The starting design is a 120-residue nanobody, modelled against a DNA breaking-rejoining protein from Xanthomonadales (possibly just one domain of it). It sits with its CDR3 loop across the target's helices and loops, and part of its framework pressed alongside.

Target sequence: MAVLLAMAGTASAADPACKTNFKQEGKFMTGRSFTTFDTVPGVNVSTAYKRIYAEGTKSGLRVASSDEKAGVISFEQPNGGVDFTGAKATLPWNVVIEAQGKKDVKITVTKTTPGGFSTSTDFQITSMCAVIDAAR

Starting nanobody: QVKLQQSGGGLVQPGGSLRLSCAASESITRSYEAGWYRQAPGNQRELVATIKSDGSTDYADSVKGRFTISRDNAKNTVYLQMNNLEPGDTAVYYCNLEIPTTKFIASAYWGQGTQVTVSS

This is the structural model for those sequences.
């Protein structure tokens, strides 16, 4: 029956793990925290670090601090807009890269916004997944 | 840089209608998400409606079936059509745009607010 082969195409559209792992906490007025993670096969901590560092800076994030051996990068995101009171803020990103077995890494990405900052959940998922994807 | 100019508010009787407009100061060629928020005196600002880059919409339960968000990309304008207005809809309404500039960065912009008053 050809029906199962047609359904295989829809199965390939299944959400990636970084999207399904995505969590949002907090509220618009008091501040929100966004986090996700995924496992990236076939890379070590040093390689994932270098790839994420390069892609983040190329795409406009500033490195506030980092430690390659520990697998940690703290980025700051400039925001070209303002909150609803007119205040500007620099948004922190934290990336933690942990060895997982001998050949893989687990990458955790966290980002926060202060109260009153509007941001799309869809954009947060896409951008945070893109950080993990930079390691692949 | 991008400024949002709001218009279309005012005083209306219960059951009436208003259309709010939010015009960007320049053409926006990138995909963006837009939203309308409102804030009544003594309350926190709350989300009312959103329209995503793909055109899909979402609404607060309190306005579903009465309010419609839309946009006209040729005019760089986002609208909120408000029907069957109730006194509880009295608030300052704010438009908001989020415009991606890189794969990691989006800029958020707010309009200055438009008063809507529904007198009983």

Positions are counted straight along each chain, without an antibody numbering scheme. All structures and outcomes here are computed, and none has been checked at the bench.

In CDR3, the binder's F104 nestles among target residues including L61, W93 and V131. The binder's K103 forms a salt bridge with target E55, while N96 and E98 hydrogen bond to the target's S118 to S120 loop. From CDR2, K52 pairs with target D122. Framework residues Y37, Q44, R45 and W110 cover a greasy patch made of the target's F28, M29 and F84. Each candidate is built on the best design so far, the parent sequence, and compared with it.

The first candidate makes two CDR3 mutations, T to I at position 102 and K to M at position 103. T102 hydrogen bonds to the backbone of target S59, and K103 holds the salt bridge to target E55. Predicted affinity falls sharply, and the model finds no convincing way to seat the binder. Trading two polar anchors for hydrocarbon-rich side chains is a plausible cause, though their shares cannot be separated.

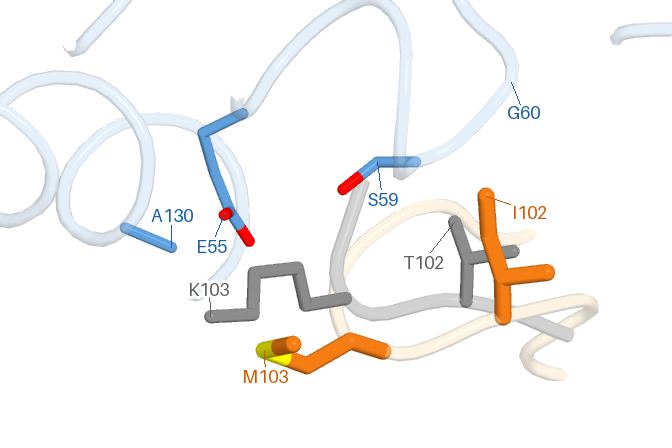
T to I at position 102 and K to M at position 103 near target E55, S59, G60 and A130, with old side chains gray, new ones orange and target residues blue. These views use one predicted model apiece and draw its polar contacts as dashes; a bond that most other predictions lack is treated as absent in the text.

Next comes A to V at position 108, where the CDR3 alanine only grazes target G81, V82 and S118. Predicted affinity rises. The valine rests against target S118, and the binder's Y32 picks up target T126. Two extra methyl groups probably fill space that alanine leaves empty. This candidate becomes the parent sequence.

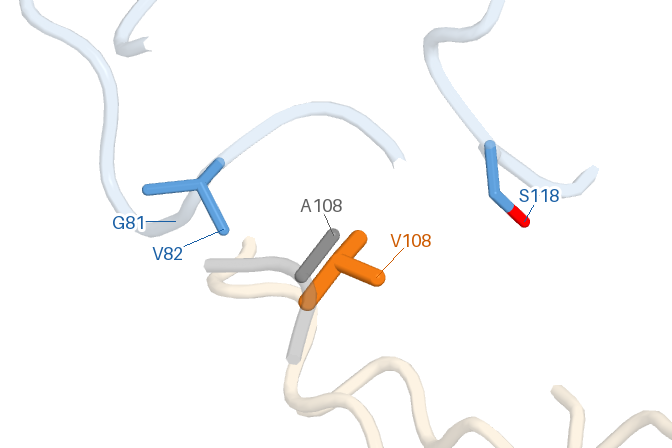
A to V at position 108, beside target G81, V82 and S118.

The binder's A106 lies against target F123, and A to L at position 106 enlarges it. Predicted affinity falls. Leucine still touches only F123, while nearby contacts reshuffle: the binder's K52 stops packing against target D122, and E98 swaps a hydrogen bond to target T119 for one to S118. The extra bulk may nudge its neighbors out of place.

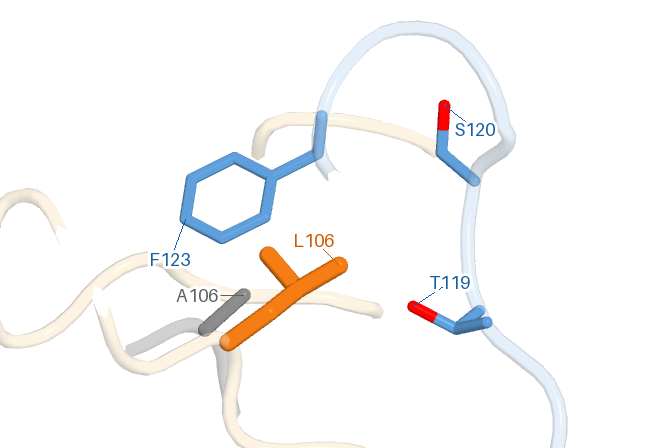
A to L at position 106, with target T119, S120 and F123.

A to G at position 106 removes the methyl group that meets target F123. The result is a fall in predicted affinity. Glycine scarcely reaches the target, and the binder's E98 no longer packs against target S120. Alanine seems to be just large enough to make contact, and glycine may also loosen the loop.

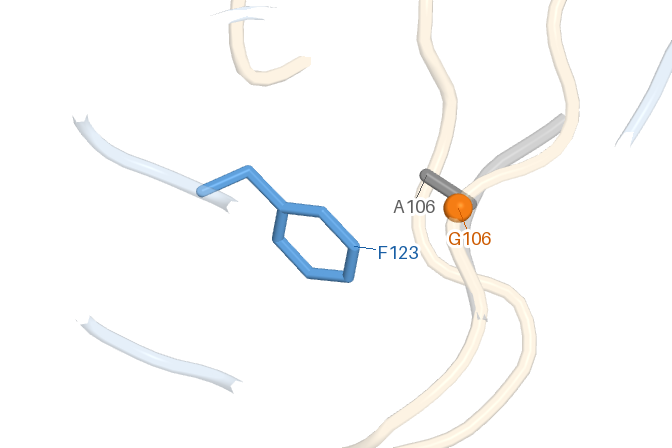
A to G at position 106, facing target F123.

Over in CDR1, the mutation is Y to E at position 32. The tyrosine leans on target D122, F123 and T126. Predicted affinity holds about steady, even though the glutamate only brushes target S120 and F123. The ring's contacts apparently contribute little, and the parent sequence stays as it is.

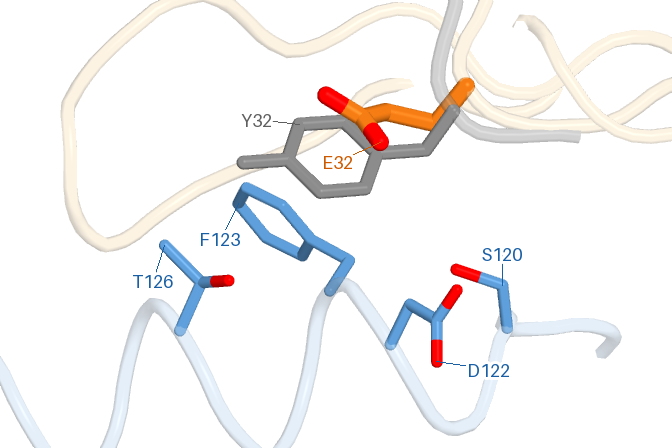
Y to E at position 32, near target S120, D122, F123 and T126.

N to H at position 96 replaces a CDR3 residue that hydrogen bonds to target S118. Here predicted affinity falls. Histidine keeps the bond and adds packing against S118, while the binder's Y32 slips off target T126. These contacts do not readily explain the loss.

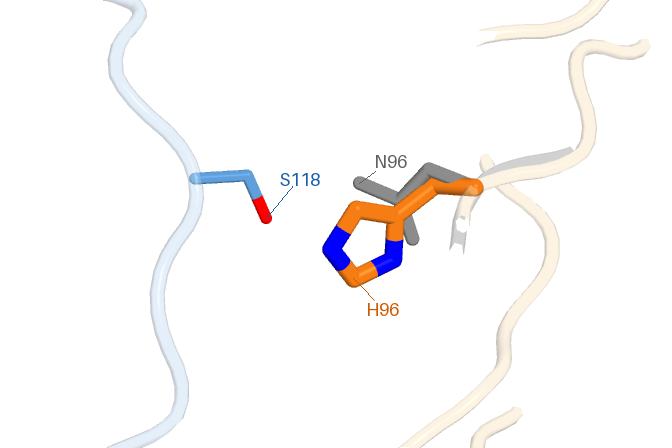
N to H at position 96, next to target S118.

The binder's I105 sits against target G60, L61 and Q77. With I to L at position 105, predicted affinity falls. Leucine touches the same three residues, so any explanation must be subtler. Isoleucine branches at the beta carbon, right next to the backbone, which may help hold CDR3 in shape.

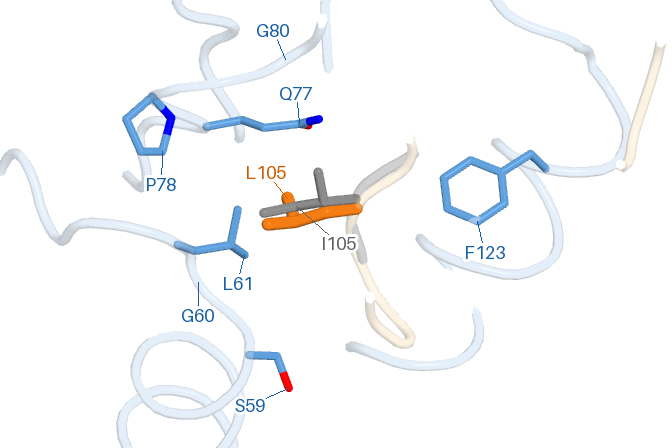
I to L at position 105, among target residues including G60, L61 and Q77.

Another candidate pairs Y to H at position 32 with A to T at position 106. Both original residues touch target F123, and the tyrosine also reaches D122 and T126. Together the mutations lower predicted affinity. Each new side chain meets only F123, and the binder's K52 and K103 lose their packing against target D122 and E55, respectively. Given the other results at 106, threonine is a reasonable suspect, but it is not tested alone.

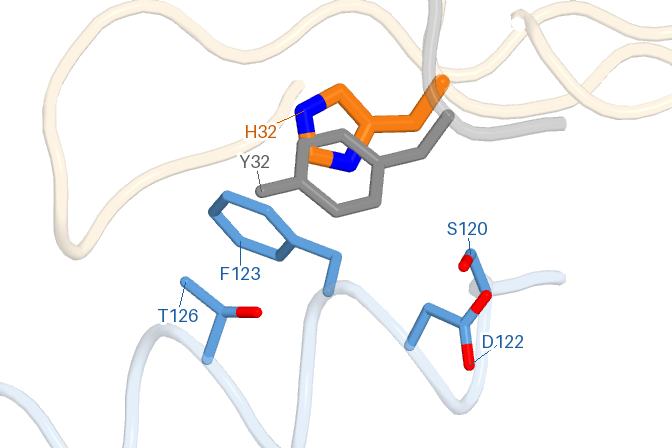
Y to H at position 32, with target S120, D122, F123 and T126.

E to L at position 98 changes a well-connected CDR3 residue. The glutamate hydrogen bonds to target T119 and S120, including the S120 backbone, and lies against F123. Predicted affinity falls. Leucine still packs against T119 and S120 but cannot hydrogen bond to them. A new bond from the binder's E33 to target S120 does not appear to compensate.

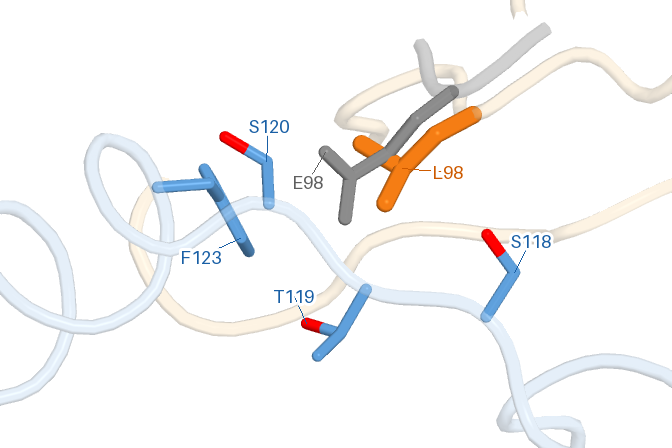
E to L at position 98, beside target S118, T119, S120 and F123.

E to D at position 98 keeps the charge of that same glutamate, partner to target T119, S120 and F123, on a side chain one carbon shorter. This also brings a fall in predicted affinity. Aspartate retains only the bond to the S120 backbone, and the binder's Y32 loses its packing on the target. Reach seems to matter here along with chemistry.

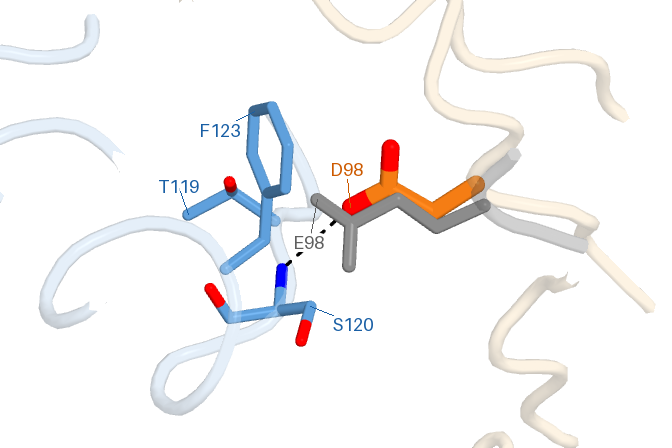
E to D at position 98, with target T119, S120 and F123.

I to W at position 105 puts a large aromatic where isoleucine meets target G60, L61 and Q77. Predicted affinity falls. The tryptophan lies along target Q77 to G80 and hydrogen bonds to the S59 backbone, while the binder's T102 loses its own bond there. The ring probably cannot fit where isoleucine sits, and it gives up G60 and L61.

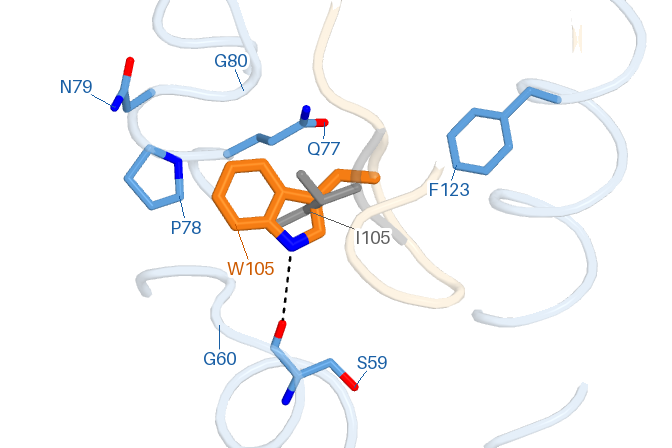
I to W at position 105, near target S59, G60 and the Q77 to G80 stretch.

E to Q at position 98 now comes together with I to V at position 105. The glutamate bonds to target T119 and S120, and the isoleucine touches target G60, L61 and Q77. A steep fall in predicted affinity follows. Glutamine keeps the S120 backbone bond but trades the other two for one to S118, and valine reaches only Q77. The binder's V108 also comes off target S118. A disrupted hydrogen bond network would fit the other results at 98, although this pair cannot assign the blame.

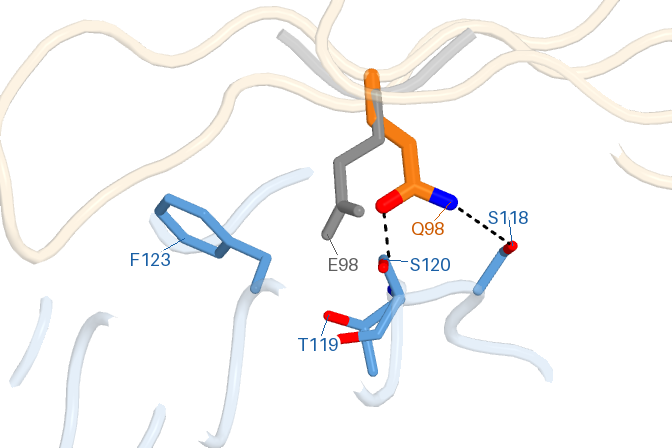
E to Q at position 98, beside target S118, T119, S120 and F123.

A further pairing is Y to G at position 32 with F to L at position 104. The tyrosine rests on target D122, F123 and T126, and the phenylalanine contacts target E55, G56, S59, L61, W93, A130 and V131. Predicted affinity rises. Glycine makes no lasting contact. Leucine keeps S59, L61, W93 and V131 and adds S127, while the binder's K103 now lies against target A130. A smaller hydrophobe may settle more comfortably into this pocket, or losing the tyrosine may ease the fit. Neither mutation is tested alone, and both pass into the new parent sequence.

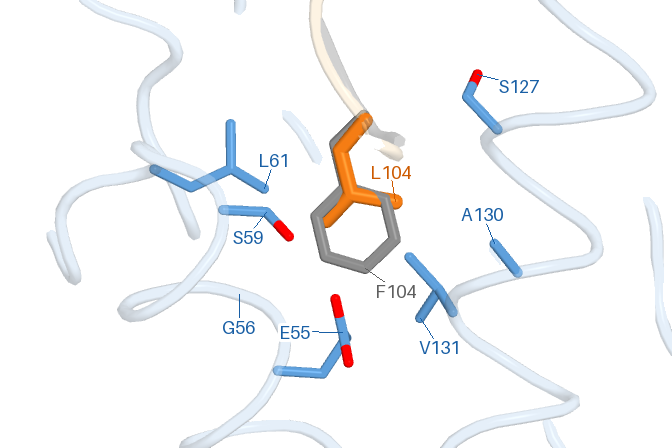
F to L at position 104, among target residues including S59, L61, S127 and V131.

On this background, I to Y at position 105 replaces the isoleucine lying against target G60, L61 and Q77. Predicted affinity falls. Tyrosine gains hydrogen bonds to the backbone of target P78 and N79 but lets go of L61. As with tryptophan, new polar contacts seem a poor substitute for a compact, branched side chain.

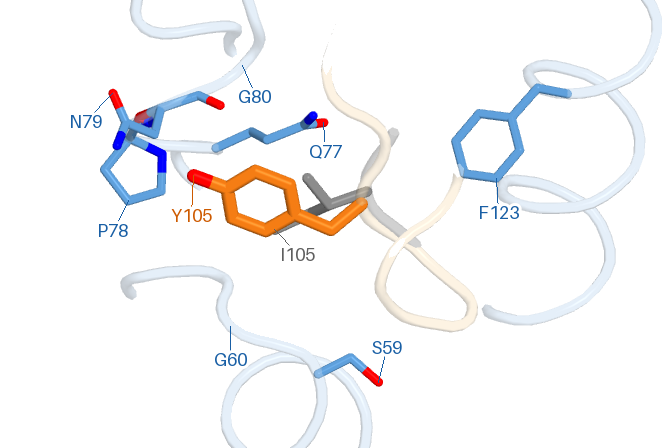
I to Y at position 105, with target G60, Q77, P78 and N79.

I to G at position 105 strips away the side chain that touches target G60, L61 and Q77. Down goes predicted affinity. Glycine hardly reaches Q77 or F123, and the binder's T102 stops packing against target S59. Lost surface and a floppier loop could both contribute.

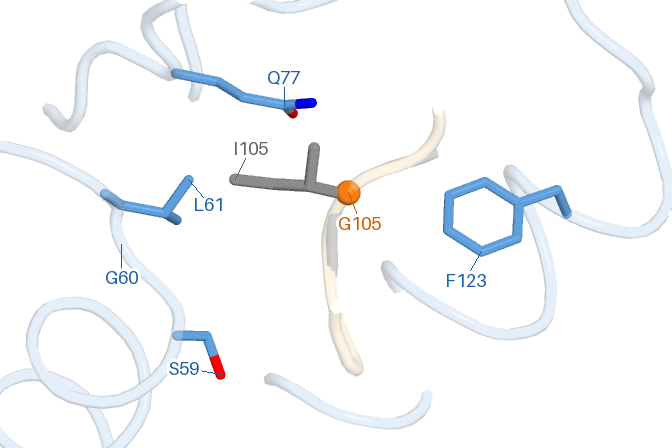
I to G at position 105, near target S59, G60, L61 and Q77.

I to V at position 105, this time alone, trims one carbon from the residue facing target G60, L61 and Q77. Predicted affinity is essentially unchanged, and the parent sequence keeps its isoleucine. Valine contacts only Q77, yet fares better than leucine did with all three partners, which suggests that beta branching matters more than coverage. It also points toward glutamine 98 as the trouble in the earlier pair, though the background has since changed.

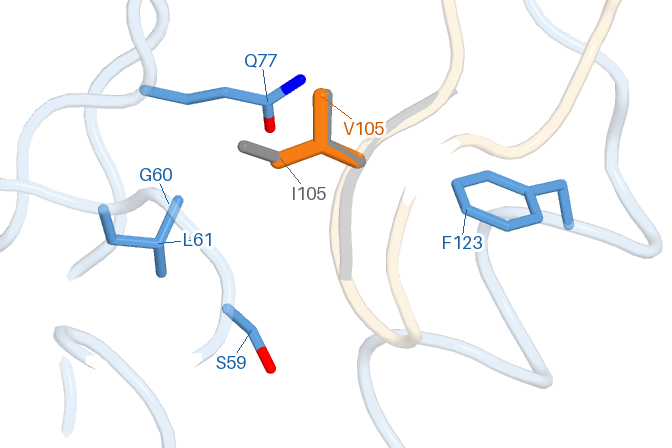
I to V at position 105, beside target G60, L61 and Q77.

K to R at position 103 is combined with A to V at position 106. The lysine pairs with target E55 and touches A130, while the alanine meets target F123. Predicted affinity falls. Arginine preserves the lysine's contacts, and valine adds target T119. However, the binder's Y37 and V108 lose their contacts with target S118, and E98 comes away from F123. Crowding at 106 would fit the earlier results, but arginine may play a part.

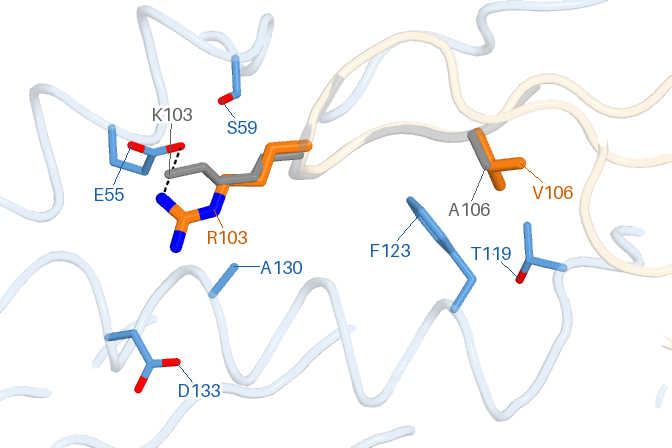
K to R at position 103 and A to V at position 106, with target residues including E55, T119, F123 and A130.

The best design overall carries Y to G at position 32, F to L at position 104 and A to V at position 108. Its predicted affinity is far above that of the starting nanobody, and the interface is modelled with confidence.

Final nanobody: QVKLQQSGGGLVQPGGSLRLSCAASESITRSGEAGWYRQAPGNQRELVATIKSDGSTDYADSVKGRFTISRDNAKNTVYLQMNNLEPGDTAVYYCNLEIPTTKLIASVYWGQGTQVTVSS

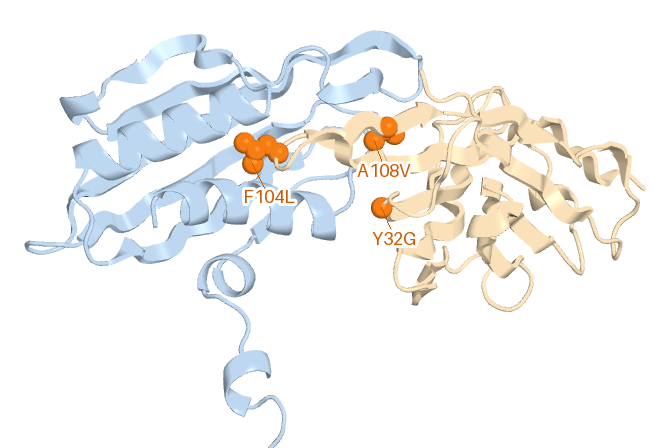
The whole final complex, with the target pale blue, the binder pale orange and the side chains that differ from the start shown as orange spheres.

For this target, the predictions favor a closely fitted CDR3. They favor a hydrophobe at binder position 104 for the pocket around target L61, W93 and V131, with leucine in the best design, alongside glycine at 32. Position 105 prefers beta-branched isoleucine or valine, 106 prefers alanine against target F123, and 108 does better with valine than alanine. The target's S118 to S120 loop is best served by asparagine at 96 and a full-length glutamate at 98. The best design also keeps T102 bonded to the target's S59 backbone, K103 and K52 paired with target E55 and D122, and the framework over target F28, M29 and F84, though none of these is tested individually.

The predictions disfavor making 102 and 103 hydrophobic together, shortening or neutralizing 98, putting leucine, an aromatic or glycine at 105, and resizing 106. At this site, a side chain that fits is generally predicted to do better than one that simply touches more of the target.